Scientist: The target is a bacterial GIY-YIG domain-containing protein.

Target sequence: MTQDRKAAIAAYKERKATPGIYLIRCTASGEAWVGSAPDLATIQNRHWFSLRQGGHTQPSLQKAWARHGEATFRFEIVETFAEPDSAPASHSALRDRVRHWADQHGAKPI

Starting minibinder: MMTLKELAKNEEVKELFSDIAFKVIYSVSKAMGDKPTDEEIIDLMNIARDILAKFTKHRKIPLTDEQLQELVKIFFLEQLEEIFGKLNQ

The predicted pose of the binder on its target:
């Protein structure tokens, strides 16, 4: 037990974060949302966790989820920053990148 | 230059620290199949701190080591509560 749990913690330290920009799409309504994440591998889990609980902070996304249901939602990666230094270095530059992709898809920023 | 209270309310800090805290807690808890113990929470906070040190340096968010540690604690405990509910209950 304790050794298996220590192994899980140690294995997590070996994982590398893959930062980037993603899109959430509702296939029923055509609505879409774009956000950025420090690690694309887990950000879908965070959104789905919040949406399932009814506590997502983006009101239009939570409303669409409640109306159309989880089965109509897709998660897509739109840009991956292969290295930390290839990601935008400032918060405003990152927000501009998100807005660029949101405009490209007729989507709302998260 | 910013106080801890100002940093904890800053949208960039909140988003980054909450995202990384959730990532660490959720991923490790799922691999364990159970919620972390108090001792394991210390280990997970240290992992989150190390990750956040790299991201805050890259994003040029000026934090002292003490501020980094305190912000990690604030957001890590917040995300623990969101995932598992009140820990002292």
């Amino acid at each position: 037990m304790t050794q298996d749990r220590k192994a899980a913690i140690a294995a997590y330290k070996e994982r590398k974060a893959t930062p980037g920009i993603y899109l959430i799409r509702c296939t029923a309504s055509g609505e879409a949302w774009v956000g950025s994440a420090p690690d694309l591998a887990t950000i879908q889990n965070r959104h789905w966790f919040s949406l399932r609980q009814g506590g997502h902070t983006q009101p239009s996304l939570q409303k669409a989820w409640a109306r159309h249901g989880e089965a109509t939602f897709r998660f897509e990666i739109v840009e991956t920053f292969a290295e930390p230094d290839s990601a935008p270095a400032s918060h405003s530059a990152l927000r501009d990148r998100v807005r660029h992709w949101a405009d490209q898809h007729g989507a709302k920023p998260i | 230059m910013m106080t801890l209270k100002e940093l904890a309310k800053n949208e960039e800090v909140k988003e980054l620290f909450s995202d990384i805290a959730f990532k660490v807690i959720y991923s490790v808890s799922k691999a364990m199949g159970d919620k972390p113990t108090d001792e394991e929470i210390i280990d997970l906070m240290n992992i989150a701190r190390d990750i956040l040190a790299k991201f805050t340096k890259h994003r040029k968010i000026p934090l002292t080591d003490e501020q980094l540690q305190e912000l990690v604690k604030i957001f890590f405990l917040e995300q623990l509560e969101e995932i598992f509910g009140k820990l002292n209950q």

All structures and binding effects discussed here are computed, not measured.

The first mutant is D34E, in a binder loop where Asp34 forms a salt bridge with the target's Arg5. Which binds more strongly, the mutant or its parent?

Colleague: Neither; they are predicted to be about equivalent, so the parent stays. Glu34 keeps the salt bridge, suggesting that either acid can reach. Elsewhere, binder Tyr26 gains contact with target Phe49, while binder Met32 loses target Ile9.

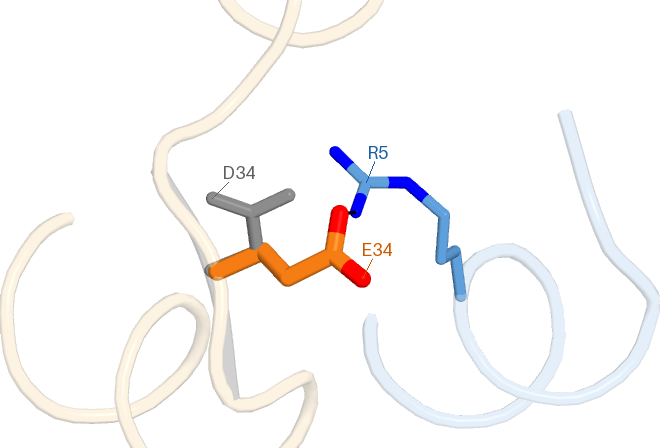
D34E beside target Arg5, with the old side chain in gray, the new one in orange and the target residue in blue. Each close-up shows one of several predicted models, with close polar atoms joined by dashes; the text goes by what most predictions agree on, which may be fewer bonds.

Scientist: Ser27, in the binder's second helix, rests against target Tyr12. What does S27N do to the strength of the complex?

Colleague: It weakens it, according to the prediction. The mutant has no reliable modelled placement, so there are no contacts to explain why.

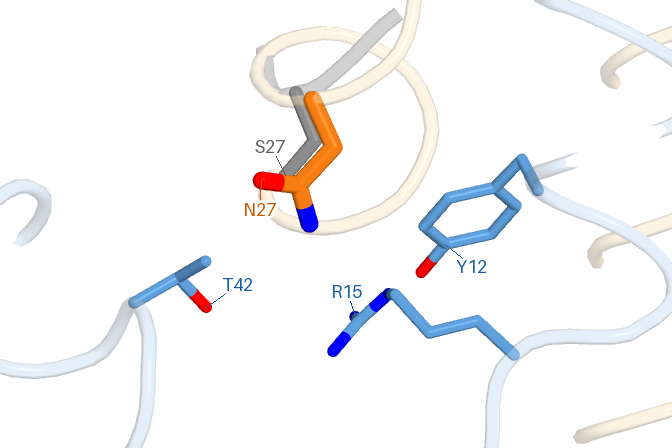
S27N with target Tyr12, Arg15 and Thr42.

Scientist: How does S27D, at that same serine beside target Tyr12, affect affinity?

Colleague: Predicted affinity increases greatly, and this mutant becomes the parent. Asp27 still lies against the target's Tyr12 and now hydrogen-bonds to it and to Thr42, though binder Ile83 loses contact with target Phe49. Since the similarly sized asparagine does worse, the negative charge probably matters, perhaps because target Arg15 is nearby.

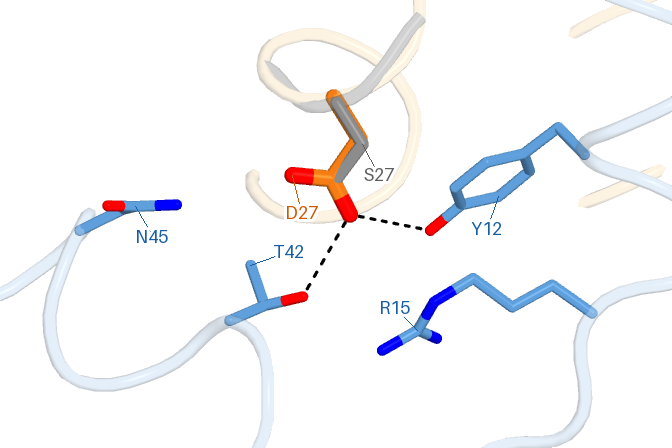
S27D with target Tyr12, Arg15, Thr42 and Asn45.

Scientist: Binder Asp19, also in helix 2, touches the target's Pro38 and forms a salt bridge with its Arg46. Is D19W a gain, a loss or neutral?

Colleague: A large predicted loss. The tryptophan cannot be placed with any certainty, but it removes the charge that pairs with Arg46, and its bulk may be hard to accommodate.

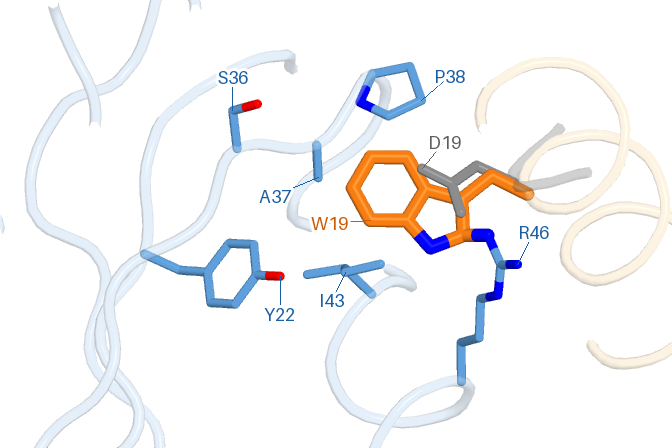
D19W with target residues including Pro38, Ile43 and Arg46.

Scientist: Say we put E39R into the binder's third helix, where Glu39 makes no consistent contact with the target. Gain, loss or no real change?

Colleague: A large loss in computed binding, with no dependable structure to explain it. One guess is that reversing the charge disfavors approach to the target's positively charged N-terminal helix.

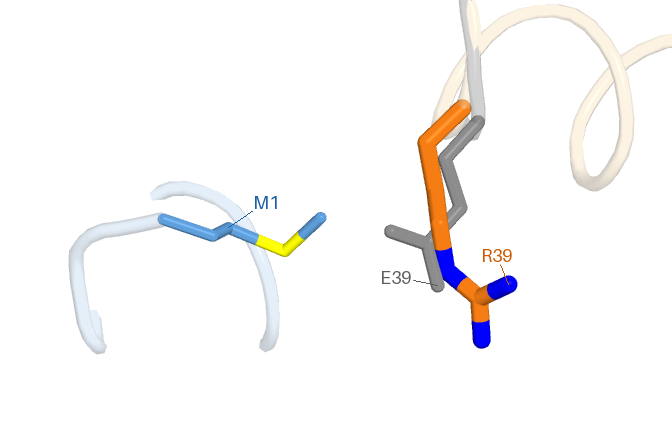
E39R with target Met1.

Scientist: In the parent, His58 of helix 3 hydrogen-bonds to the backbone of target Pro88. What does H58F do to affinity?

Colleague: It is predicted to reduce it. Phe58 sits against the target's Pro84, Ala87 and Ala89, but its ring cannot make that hydrogen bond, and the nonpolar contact apparently does not compensate.

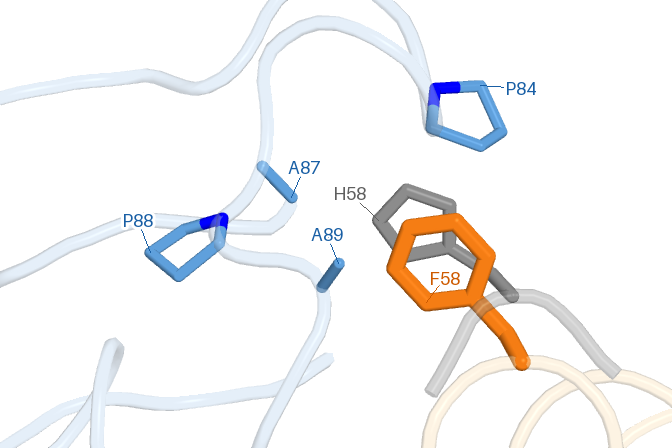
H58F with target Pro84, Ala87, Pro88 and Ala89.

Scientist: Binder Phe22, in helix 2, lies against the target's Asn45, Arg46 and Phe49. How does F22L rank against the parent?

Colleague: The parent is predicted to bind far more strongly. The mutant's binding geometry is uncertain, but leucine is hydrophobic too, so the size and flat face of the ring may be what this patch needs.

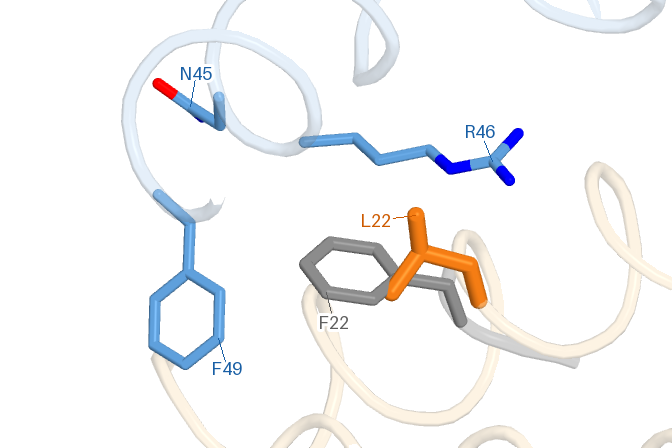
F22L with target Asn45, Arg46 and Phe49.

Scientist: And what does F22Q, replacing the same ring on that patch, do to the complex?

Colleague: It greatly weakens the modelled complex, again without a trustworthy placement. With both a nonpolar and a polar replacement faring badly, the likely common cause is lost aromatic packing.

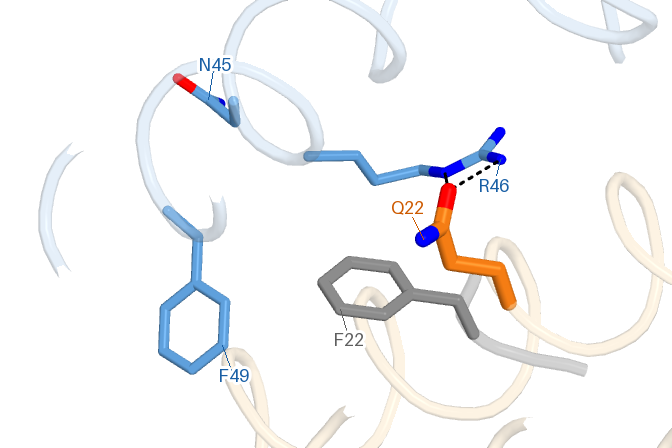
F22Q with target Asn45, Arg46 and Phe49.

Scientist: Next door, binder Lys23 touches the target's Tyr12, Asp39 and Thr42, with a hydrogen bond to the tyrosine and a salt bridge to the aspartate. It also sits near the like charge of target Arg15. What is the effect of K23Y on affinity?

Colleague: Computed affinity decreases. Tyr23 spreads across the target's Pro38, Asp39, Thr42, Ile43 and Arg46. Binder Asp27 trades its hydrogen bond to target Tyr12 for one to Asn45, and binder Tyr26 and Val28 reach target Phe49 and Ile9, respectively. Perhaps the ring gives up lysine's polar interactions while still occupying a tight space.

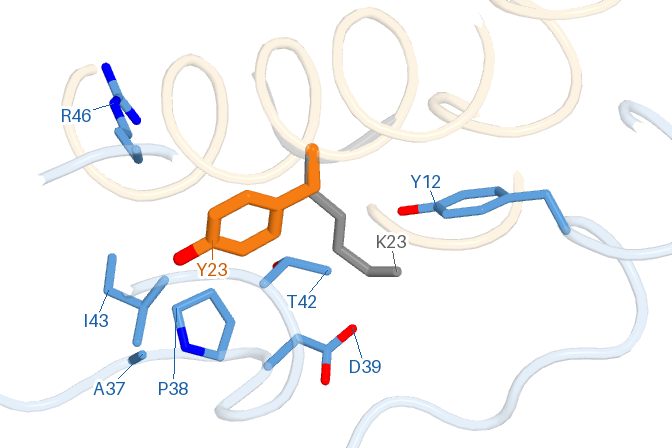
K23Y with target residues including Tyr12, Pro38, Asp39, Thr42 and Arg46.

Scientist: Lys35, in a binder loop, hydrogen-bonds through its backbone to target Arg5. Would you label K35S a gain, a loss or neutral?

Colleague: A predicted loss. Ser35 keeps the backbone bond and binder Ile83 regains target Phe49, so the contacts do not account for the result.

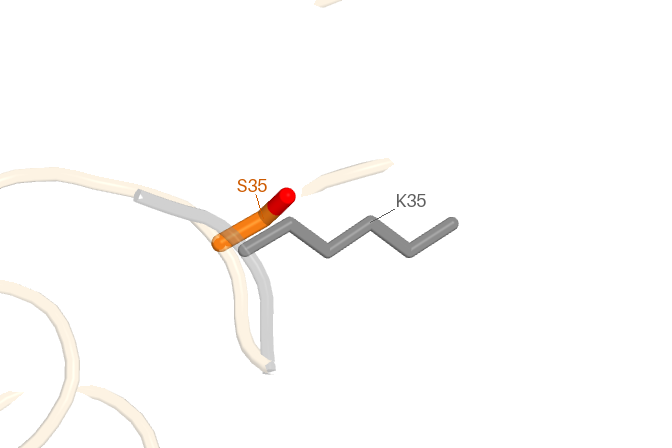
K35S, with no target residue close enough to be drawn.

Scientist: Binder Phe55, in helix 3, leans on the target's Ala17 and Pro38. Suppose we introduce F55P: does binding change?

Colleague: Yes, a large loss is expected, and how the mutant would sit is unclear. Proline removes the aromatic ring and tends to disrupt helices; either could be responsible.

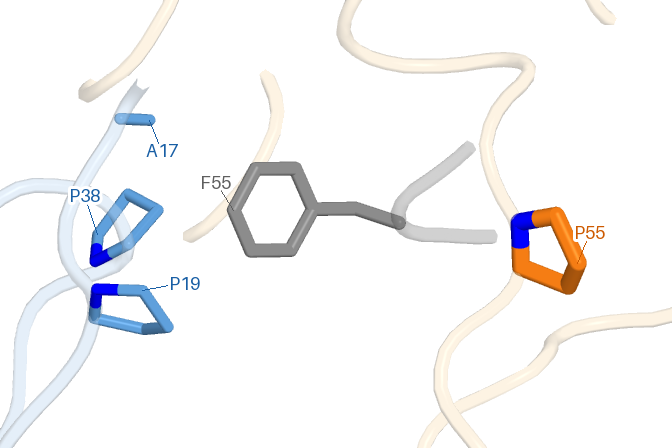
F55P laid onto the parent's pose, with target Ala17, Pro19 and Pro38.

Scientist: Glu82, in the binder's fourth helix, only grazes target Phe49. What happens to affinity with E82P?

Colleague: It falls in the prediction, even though the Pro82 backbone forms a hydrogen bond with target Gln53. Proline lacks the amide hydrogen that holds a helix together, so the cost may lie in the binder's own fold.

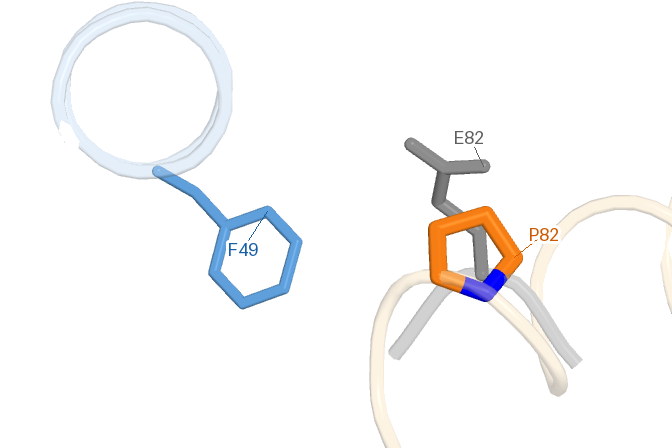
E82P with target Phe49.

Scientist: In the same helix, binder Gln79 makes marginal contact with target Arg46. Which binds more strongly, Q79K or the parent?

Colleague: The parent, by the computation. Lys79 puts a positive charge close to that arginine, so repulsion is the likely reason.

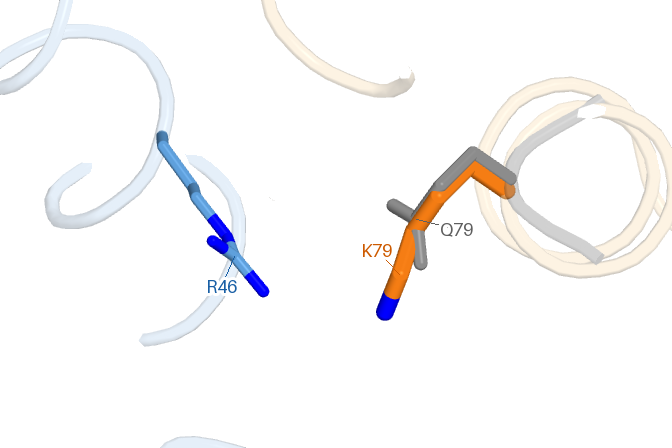
Q79K with target Arg46.

Scientist: Back to binder Asp19, which touches target Pro38 and pairs with target Arg46. Does D19Y strengthen or weaken the complex?

Colleague: It is predicted to weaken it. Tyr19 contacts the target's Pro38, Asp39, Ile43 and Arg46, and hydrogen-bonds to its Thr42 and the Asp39 backbone. However, the salt bridge is gone, binder Asp27 loses its hydrogen bond to target Tyr12, and binder Phe55 loses target Ala17. Together with D19W, this suggests that the charge pair is worth more than a large ring.

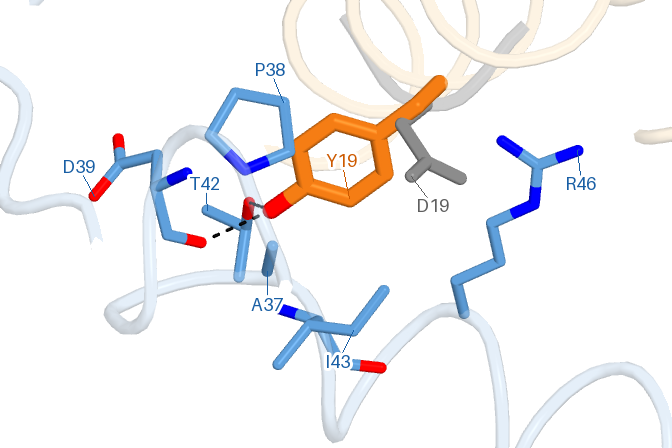
D19Y with target residues including Pro38, Asp39, Thr42 and Arg46.

Scientist: Binder Lys23 still bonds to the target's Tyr12 and Asp39, touches its Thr42 and lies near its Arg15. How does K23G affect affinity?

Colleague: Predicted affinity rises sharply, making this the new parent, with S27D retained. Gly23 only brushes target Tyr12 and Thr42, but the backbone of binder Val24 now hydrogen-bonds to Tyr12. As with K23Y, binder Val28 reaches target Ile9, and binder Asp27 switches its hydrogen bond from target Tyr12 to Asn45, so those shifts alone cannot explain the gain. Both substitutions remove the charge near Arg15, but only glycine frees space, which may let the helix settle closer.

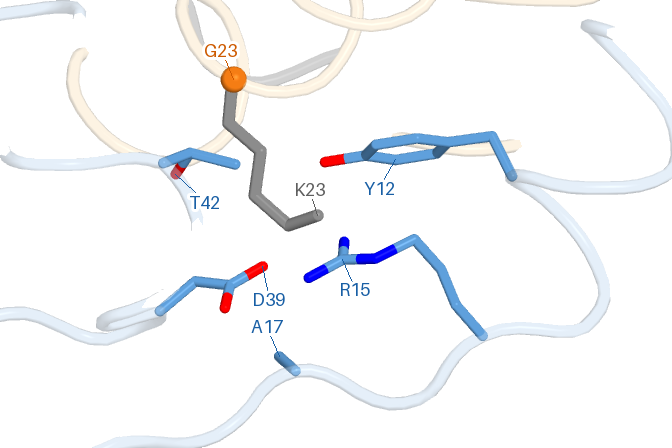
K23G with target Tyr12, Arg15, Ala17, Asp39 and Thr42.

Scientist: In this parent, the loop residue Asp34 keeps its salt bridge to target Arg5. Is D34E a gain, a loss or neutral here?

Colleague: Neutral in the prediction, so it is not carried forward. Glu34 holds the salt bridge and adds some packing against the arginine. Again, charge seems to matter more than length.

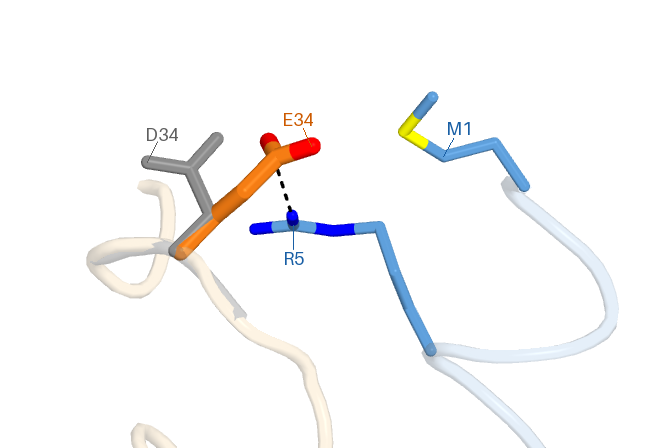
D34E with target Met1 and Arg5.

Scientist: Binder Met32, in helix 2, touches the target's Arg5 and Ile9. Say we make M32I: gain, loss or no real change?

Colleague: No real change is predicted, and the parent stays. Ile32 touches only Arg5, binder Val28 also loses target Ile9, and the backbone of binder Gly23 gains a hydrogen bond to target Tyr12. These small shifts may offset one another.

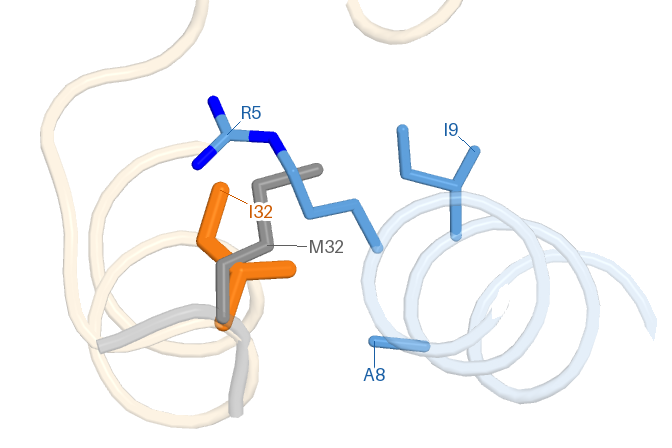
M32I with target Arg5, Ala8 and Ile9.

Scientist: Which design comes out best overall?

Colleague: S27D+K23G, which is predicted to bind far better than the starting design, with a confidently modelled interface.

Final sequence: MMTLKELAKNEEVKELFSDIAFGVIYDVSKAMGDKPTDEEIIDLMNIARDILAKFTKHRKIPLTDEQLQELVKIFFLEQLEEIFGKLNQ

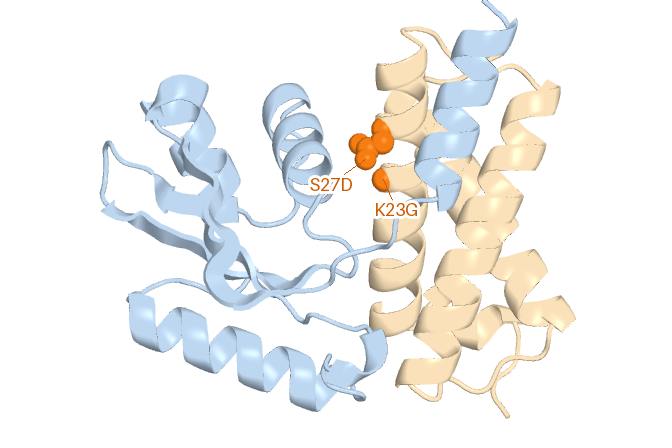
The final complex, with the target in pale blue, the binder in pale orange and the S27D+K23G positions as orange spheres.

Scientist: So what does this target want from a binder?

Colleague: The predictions favor a second helix that fits closely against the target's Tyr12 and its surface from Pro38 to Phe49. On the binder, that means aspartate at 19 to pair with target Arg46, phenylalanine at 22 for aromatic packing, glycine at 23 to leave room, and aspartate at 27 beside target Tyr12, Thr42 and Asn45.

Around that core, they favor keeping binder Phe55 against target Ala17 and Pro38, and binder His58 for hydrogen bonds to the target backbone, at Pro84 and Ala87 in the final design. Near target Arg5, either acid serves at binder position 34, and methionine or isoleucine at 32.

They disfavor large rings at binder positions 19 and 23, asparagine at 27, proline in helices 3 and 4, positive charge at 39 or 79, and serine in place of Lys35. More contacts from one side chain need not mean better predicted binding: here, removing a side chain does more than enlarging it.